Recognition of an archaeal GRAM domain-containing protein by a helical minibinder

This site asks a binder to cover exposed hydrophobic side chains and glycine-rich loops while accommodating the positive charges beside them. The target is an archaeal GRAM domain-containing protein, and the binder is a 64-residue miniprotein that meets it mainly through helices 3 and 4.

Target sequence: MSEDETYLGGFYMPFGVSIGHIGLKSLLGPPGLGPPVLGAGVYATNGRLFIIGPGKASFPSSLNKIAPGCNKSDFVPSTLTMDQNNALIGTLIENRMFEFSRDQISQIELKRPGLLGGGWLKITSADGQALEIRITAKMVYEWAVRLVQAFKPEAVTLD

Starting binder: MVEEILELVKDLSYDKAVDILVELAKNTDDIEEKFAIFRVYDYVKEKHGGSEDDFFAFNEAVAQ

A model of the two together, with the target as the first chain:
Amino acid sequence: MSEDETYLGGFYMPFGVSIGHIGLKSLLGPPGLGPPVLGAGVYATNGRLFIIGPGKASFPSSLNKIAPGCNKSDFVPSTLTMDQNNALIGTLIENRMFEFSRDQISQIELKRPGLLGGGWLKITSADGQALEIRITAKMVYEWAVRLVQAFKPEAVTLD
Amino acid sequence: MVEEILELVKDLSYDKAVDILVELAKNTDDIEEKFAIFRVYDYVKEKHGGSEDDFFAFNEAVAQ
């Protein structure tokens, strides 16, 4: 049971990120036939990694109403009251597109974006499924590194 | 693509460059073009010394 679960932080980018699922693409047929799907968020607790899907542009504001500053790159979990912490996690549960338990994640890989090439965050679960989030800004990359190192440092590979 | 976008904005003030990048991002449905625009924005903001608030404002402007 994760009732002592602690919100660690996260980010949502309505533009400039994209969700891909490498295994899903190979199983479900040709990729990229529809319009691009933009918007993703990555949030962590000490027990789970939450992926927030596209179309959630107001999601960071809804979290900020619960705990001002919870979406900032310098967020410190010890500033939360228990009620704020539980409300943030409840909101993540209600809005998640994907959820990975800490124990199910075998690898978290990150590549730093640059002017000539994009970056990414790749999550591989123990069953071999992978989720890729493309990242376009160095600030988001550095945020993601801090977040996943707080979440599961032993799984992190920086490319 | 990035080089073309950069040529459009590299000699402009930061405020004018951002305005153009917002308009370019809003007027394309091509995800790779949007990412290229965002990479140029990241470069321009970094050169300007822009803050986290600038980054969020850009994202909000493009989303409208």

All structures and binding effects described here come from calculation rather than experiment. Each variant carries one or more swaps in the binder and is compared with the incumbent, the best design so far.

(1) Glu52Ile comes out behind in the prediction. On helix 4, the glutamate hydrogen-bonds to target Ser73, including its backbone, and rests against target Met139. Isoleucine has no reliable placement, which suggests that a branched hydrocarbon suits this partly polar spot poorly.

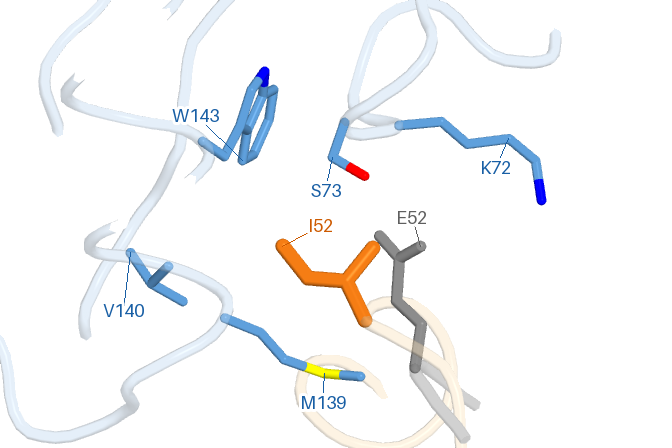
Glu52Ile near target Ser73 and Met139, with the old side chain gray, the new one orange and target residues blue. Here and below, any dashes link polar atoms that lie close in one sampled model; the text goes by what most predictions agree on, which may be fewer bonds.

(2) Arg39Lys is predicted to diminish binding. From helix 3, arginine lies against target Leu115 and Gly117 and hydrogen-bonds to the Leu115 backbone. Lysine keeps the charge, yet the docking becomes uncertain, so positive charge alone is apparently not what this loop recognizes.

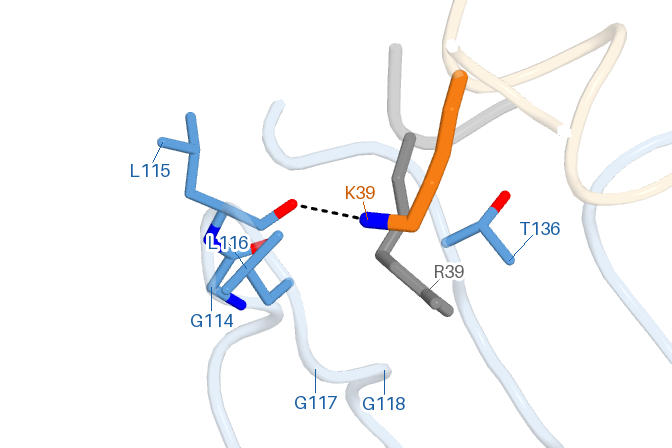
Arg39Lys beside target Leu115, Gly117 and Thr136.

(3) Glu52Asp is predicted to be tolerated, and the incumbent stays. The shorter acid loses the hydrogen bonds to target Ser73 but still touches target Met139, which binder Phe56 now reaches too. Those bonds seem dispensable when the carboxylate remains, perhaps helped by the added packing.

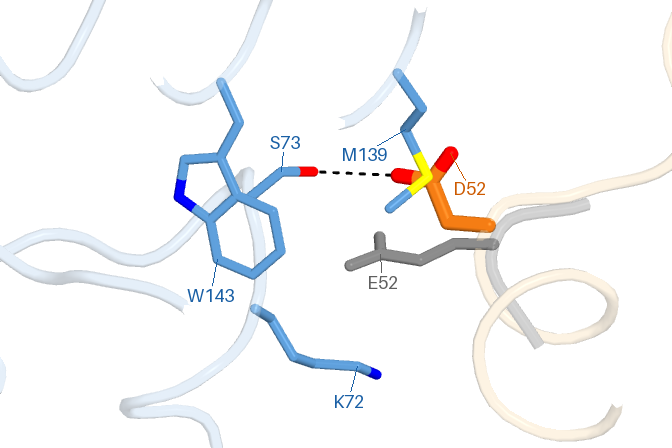
Glu52Asp with target Ser73 and Met139.

(4) Ile31Leu comes out level in the prediction and is not adopted. Both isomers, early in helix 3, cover target Pro36 and Leu38. This hydrophobic patch seems indifferent to where the side chain branches.

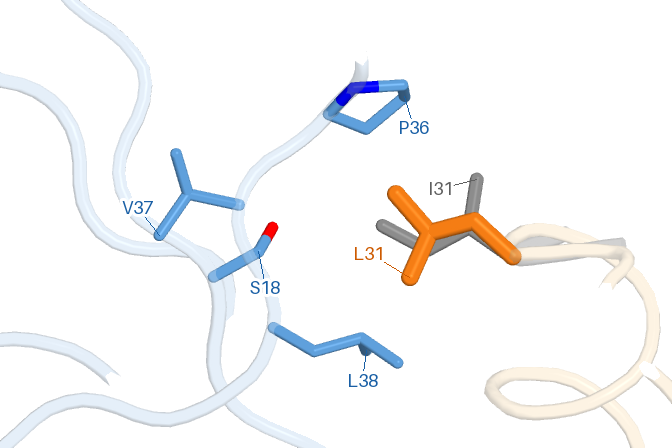
Ile31Leu against target Pro36 and Leu38.

(5) Glu32Gln/Arg39Ser underperforms in silico. Glutamine removes the charge that forms a salt bridge with target Arg134, while serine offers little surface to the target's Leu115 loop. The model finds no dependable arrangement, and either swap could be responsible.

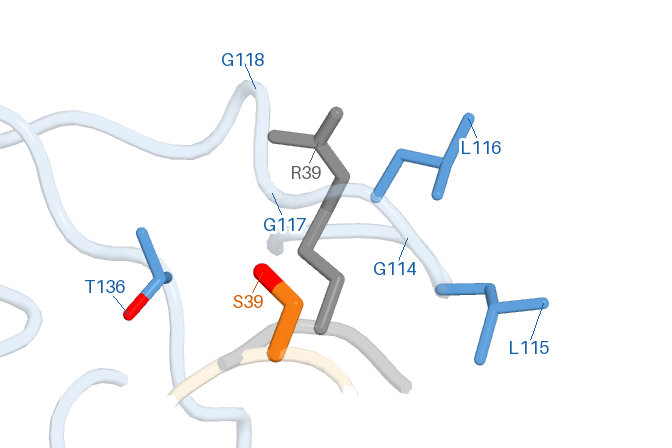
Arg39Ser beside target Leu115, Gly117 and Gly118.

(6) Ile20Lys/Lys34Asp is predicted to boost binding and becomes the incumbent. Position 20, in helix 2, has no lasting target contact either way. On helix 3, Lys34 touches target Phe15 and Leu38; aspartate keeps Leu38 and trades Phe15 for a hydrogen bond to the target's Gly16 backbone. Binder Arg39 also gains contact with target Thr136, and binder Asp42 with the side of target Lys138. A carboxylate accepting a backbone hydrogen bond is a plausible benefit, but the two swaps are not separated.

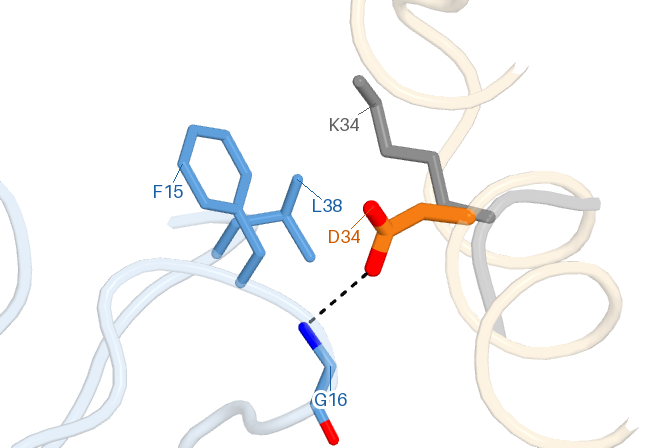
Lys34Asp with target Phe15, Gly16 and Leu38.

(7) Val18Ala/Asp29Ser/Arg39Leu outperforms the incumbent in silico and replaces it. Positions 18, in helix 2, and 29, in a loop, make no persistent contact with the target. Arg39, by now touching target Gly117 and Thr136, gives way to a leucine against Gly118 and Thr136. Binder Phe38 gains target Thr136 and Phe56 gains target Met139, while Phe35 loses target Leu38. A compact nonpolar group may suit this glycine-lined surface, though the credit belongs to the trio.

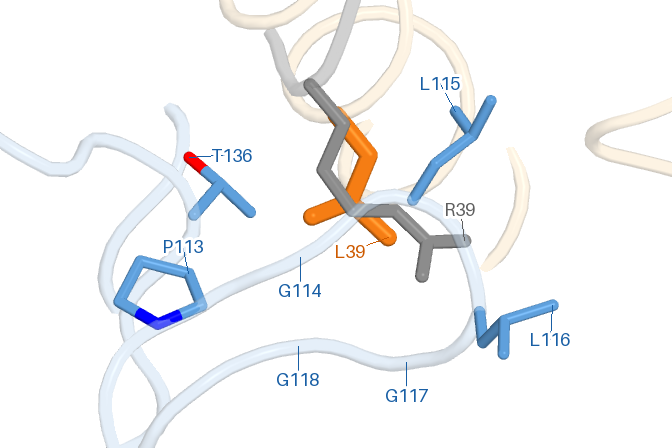
Arg39Leu near target Gly117, Gly118 and Thr136.

(8) Phe55Thr is predicted to be severely damaging. The helix 4 ring spans target Met13, Ala137, Met139 and Val140, and with threonine no credible complex emerges. A small, partly polar side chain probably leaves this hydrophobic cluster uncovered.

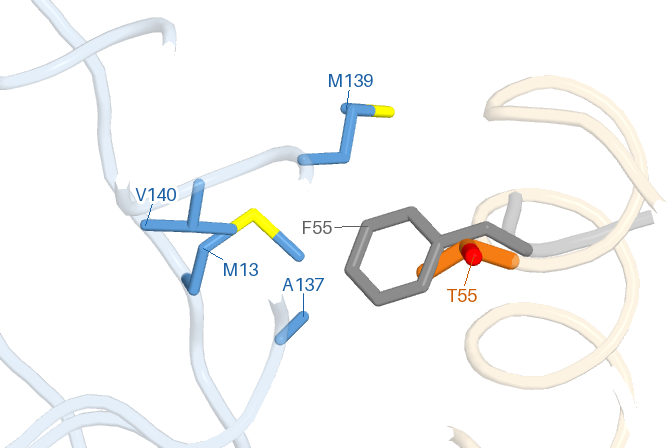
Phe55Thr laid onto the earlier design's pose, with target Met13, Ala137, Met139 and Val140.

(9) Leu6Met/Glu46Met falls far behind in the prediction. Leu6, in helix 1, only grazes target Leu115, whereas Glu46, in helix 3, lies along target Lys138 and forms a salt bridge with it. The variant's placement is unresolved. Loss of the ion pair is the likelier cause, although neither swap is tested alone.

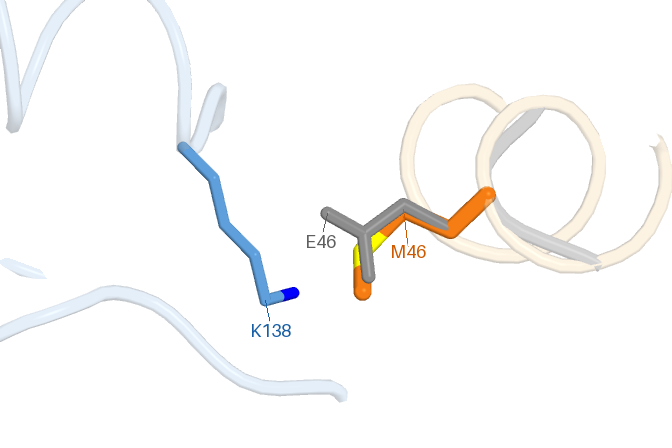
Glu46Met laid onto the earlier design's pose, beside target Lys138.

(10) Val22Ala is predicted to be advantageous and is carried forward. Neither side chain at this helix 2 position holds a target contact, but binder Phe35 regains target Leu38. The smaller residue may let the helices settle differently; the contacts do not establish how.

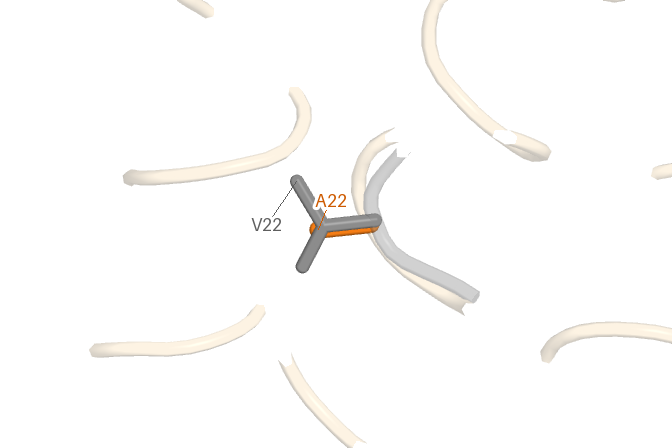
Val22Ala, with no target residue close enough to be drawn.

(11) Ile31Val/Glu52His is expected to hurt greatly. Valine shortens the side chain covering target Pro36 and Leu38, and histidine replaces the acid that meets target Ser73 and Met139. No well-defined pose results. Losing the acid would echo Glu52Ile, but valine may share the blame.

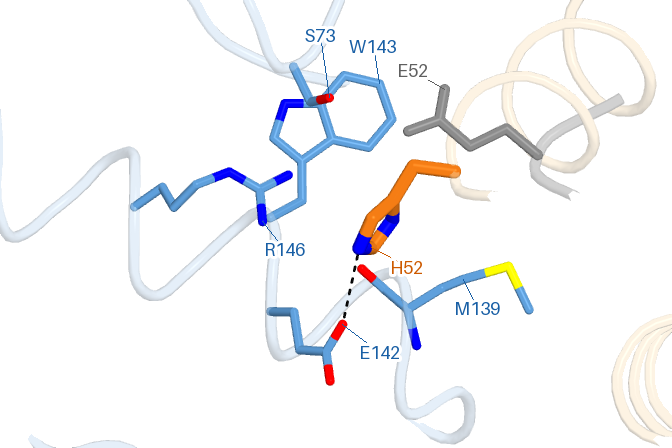
Glu52His near target Ser73, Met139 and Trp143.

(12) Phe55Ile underperforms badly in silico. Isoleucine keeps target Met13 and Met139 but misses Ala137 and Val140, and the binder shifts. Its Phe35, Asp42 and Tyr43 lose packing with target Leu38, Lys138 and Leu115, respectively. A new backbone hydrogen bond from binder Glu52 to target Ser73, and contact between binder Asn59 and target Pro14, do not compensate. Hydrophobicity seems insufficient without the ring's breadth.

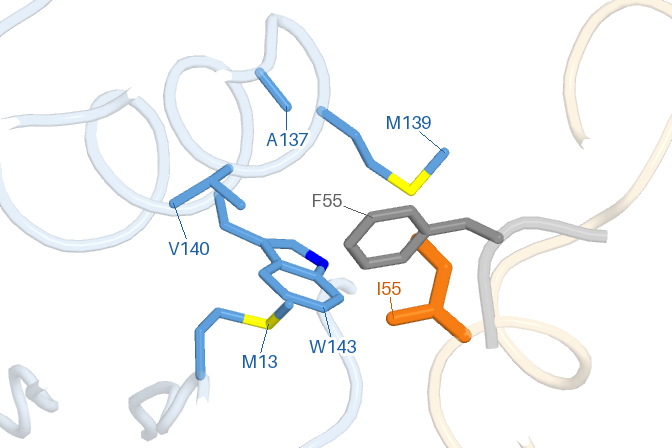
Phe55Ile among target Met13, Ala137, Met139 and Val140.

(13) Phe38Gln/Asp42Gln/Glu52Leu is predicted to diminish binding sharply. Binder Phe38 covers target Phe15, Gly16 and Thr136. Asp42, a turn further along helix 3, touches target Ala137 and grips Lys138 through both a salt bridge and a backbone hydrogen bond. With the ring and two acids gone, the model cannot place the binder reliably, and the cost cannot be divided among them.

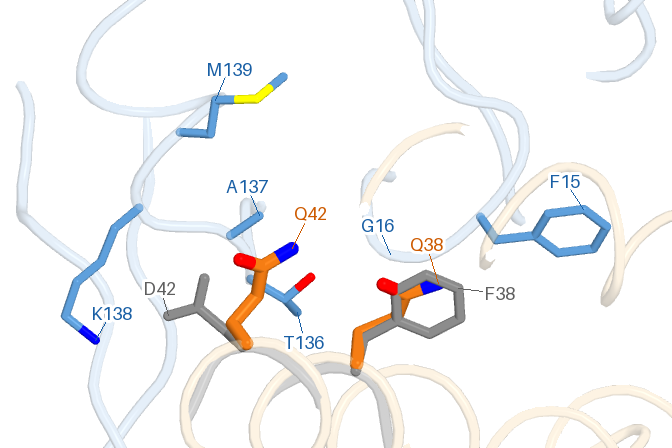
Phe38Gln and Asp42Gln laid onto the earlier design's pose, near target Phe15, Gly16, Thr136 and Lys138.

(14) For Leu39Asn/Asp42Tyr, the predicted damage is large. Asparagine puts a polar amide where leucine meets target Gly118 and Thr136, and tyrosine puts a bulky neutral ring where aspartate pairs with target Lys138. Either could account for the lack of a convincing pose.

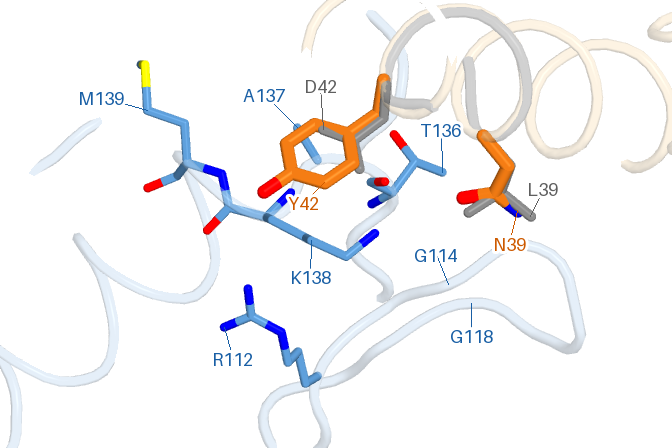
Leu39Asn and Asp42Tyr laid onto the earlier design's pose, near target Gly118, Thr136 and Lys138.

(15) Phe35Glu comes out far behind in the prediction. This helix 3 ring lies across target Gly16, Val17, Ser18, Leu38, Arg134 and Thr136. Glutamate might in principle pair with the arginine, but the docking becomes doubtful. Losing a broad flat surface and partly burying a charge probably both cost.

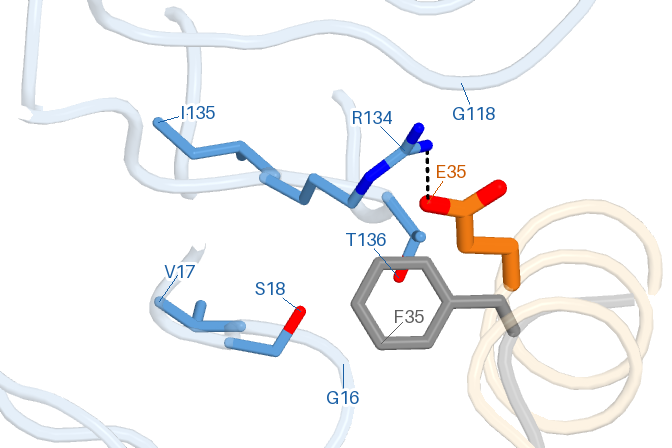
Phe35Glu with target Gly16, Val17, Ser18, Arg134 and Thr136.

(16) Lys45Leu is expected to help and takes over as the incumbent. The helix 3 lysine has no consistent partner on the target, whereas leucine reaches target Met139 as binder Phe56 lets go of it. Leucine is a natural match for methionine, and removing a positive charge near target Lys138 may also contribute.

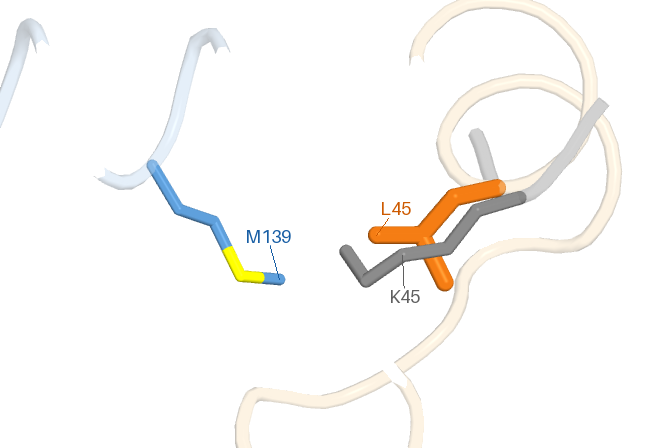
Lys45Leu beside target Met139.

(17) Phe55Ile, now on the Leu45 background, is predicted to be highly damaging. Isoleucine again retains target Met13 and Met139 while losing Ala137 and Val140. Binder Asn59 picks up target Pro14, and binder Ala63 loses target Phe15. The new leucine apparently cannot make up for the missing ring.

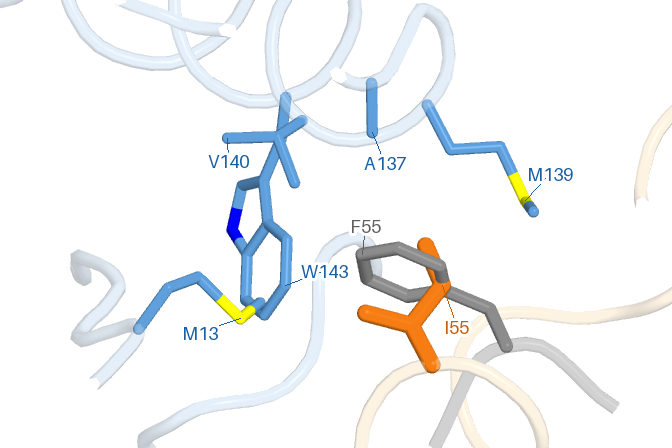
Phe55Ile with target Met13, Ala137, Met139 and Val140.

(18) Glu46Arg is expected to hurt substantially. The swap turns the salt-bridge partner of target Lys138 into a like charge, and no trustworthy pose is found. Repulsion is a reasonable inference, and the earlier methionine variant is also consistent with a preference for an acid here.

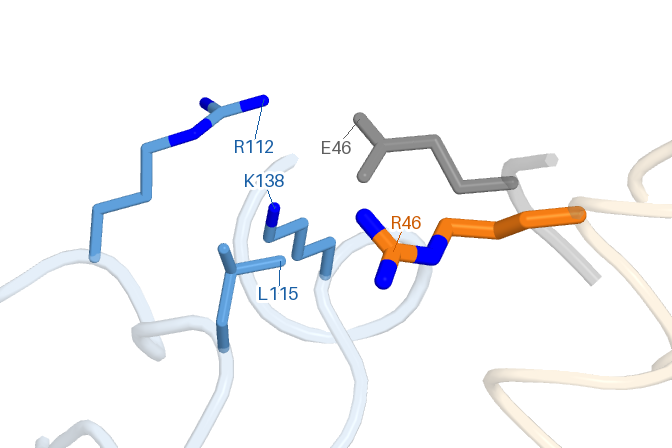
Glu46Arg near target Arg112, Leu115 and Lys138.

The best design overall is variant 16, which carries Val18Ala/Ile20Lys/Val22Ala/Asp29Ser/Lys34Asp/Arg39Leu/Lys45Leu. It comes out far ahead of the start in the prediction, and its interface is modelled with confidence.

Final binder: MVEEILELVKDLSYDKAADKLAELAKNTSDIEEDFAIFLVYDYVLEKHGGSEDDFFAFNEAVAQ

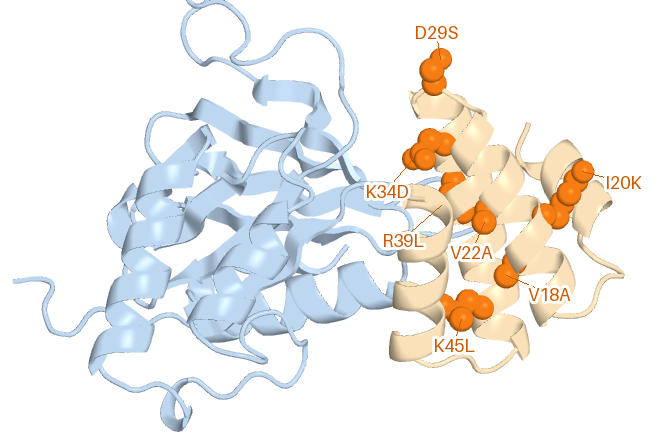
The whole final complex, with the target pale blue, the binder pale orange and side chains that differ from the start as orange spheres.

The predictions favor an aromatic center with acids around it. Binder Phe35 lies over the target's Gly16 to Ser18 stretch, and Phe55 over its Met13, Ala137, Met139 and Val140; single swaps support keeping both rings. Phe38 covers target Phe15, though it is never varied alone. Among aliphatic residues, the models favor leucine at 45 against target Met139 and accept isoleucine or leucine at 31. Leu39 and Asp34 suit the target's glycine-containing loops, but each arrives with other swaps. Away from the interface, alanine is preferred to valine at 22.

For charge, the predictions favor Glu46 facing target Lys138 and either acid at 52, near target Ser73. Asp42 and Glu32, paired with target Lys138 and Arg134, also appear worth keeping, on evidence from combined swaps only. The changes to avoid in these models are a smaller side chain at 55, an acid at 35, a positive charge at 46, lysine at 39 and loss of the carboxylate at 52.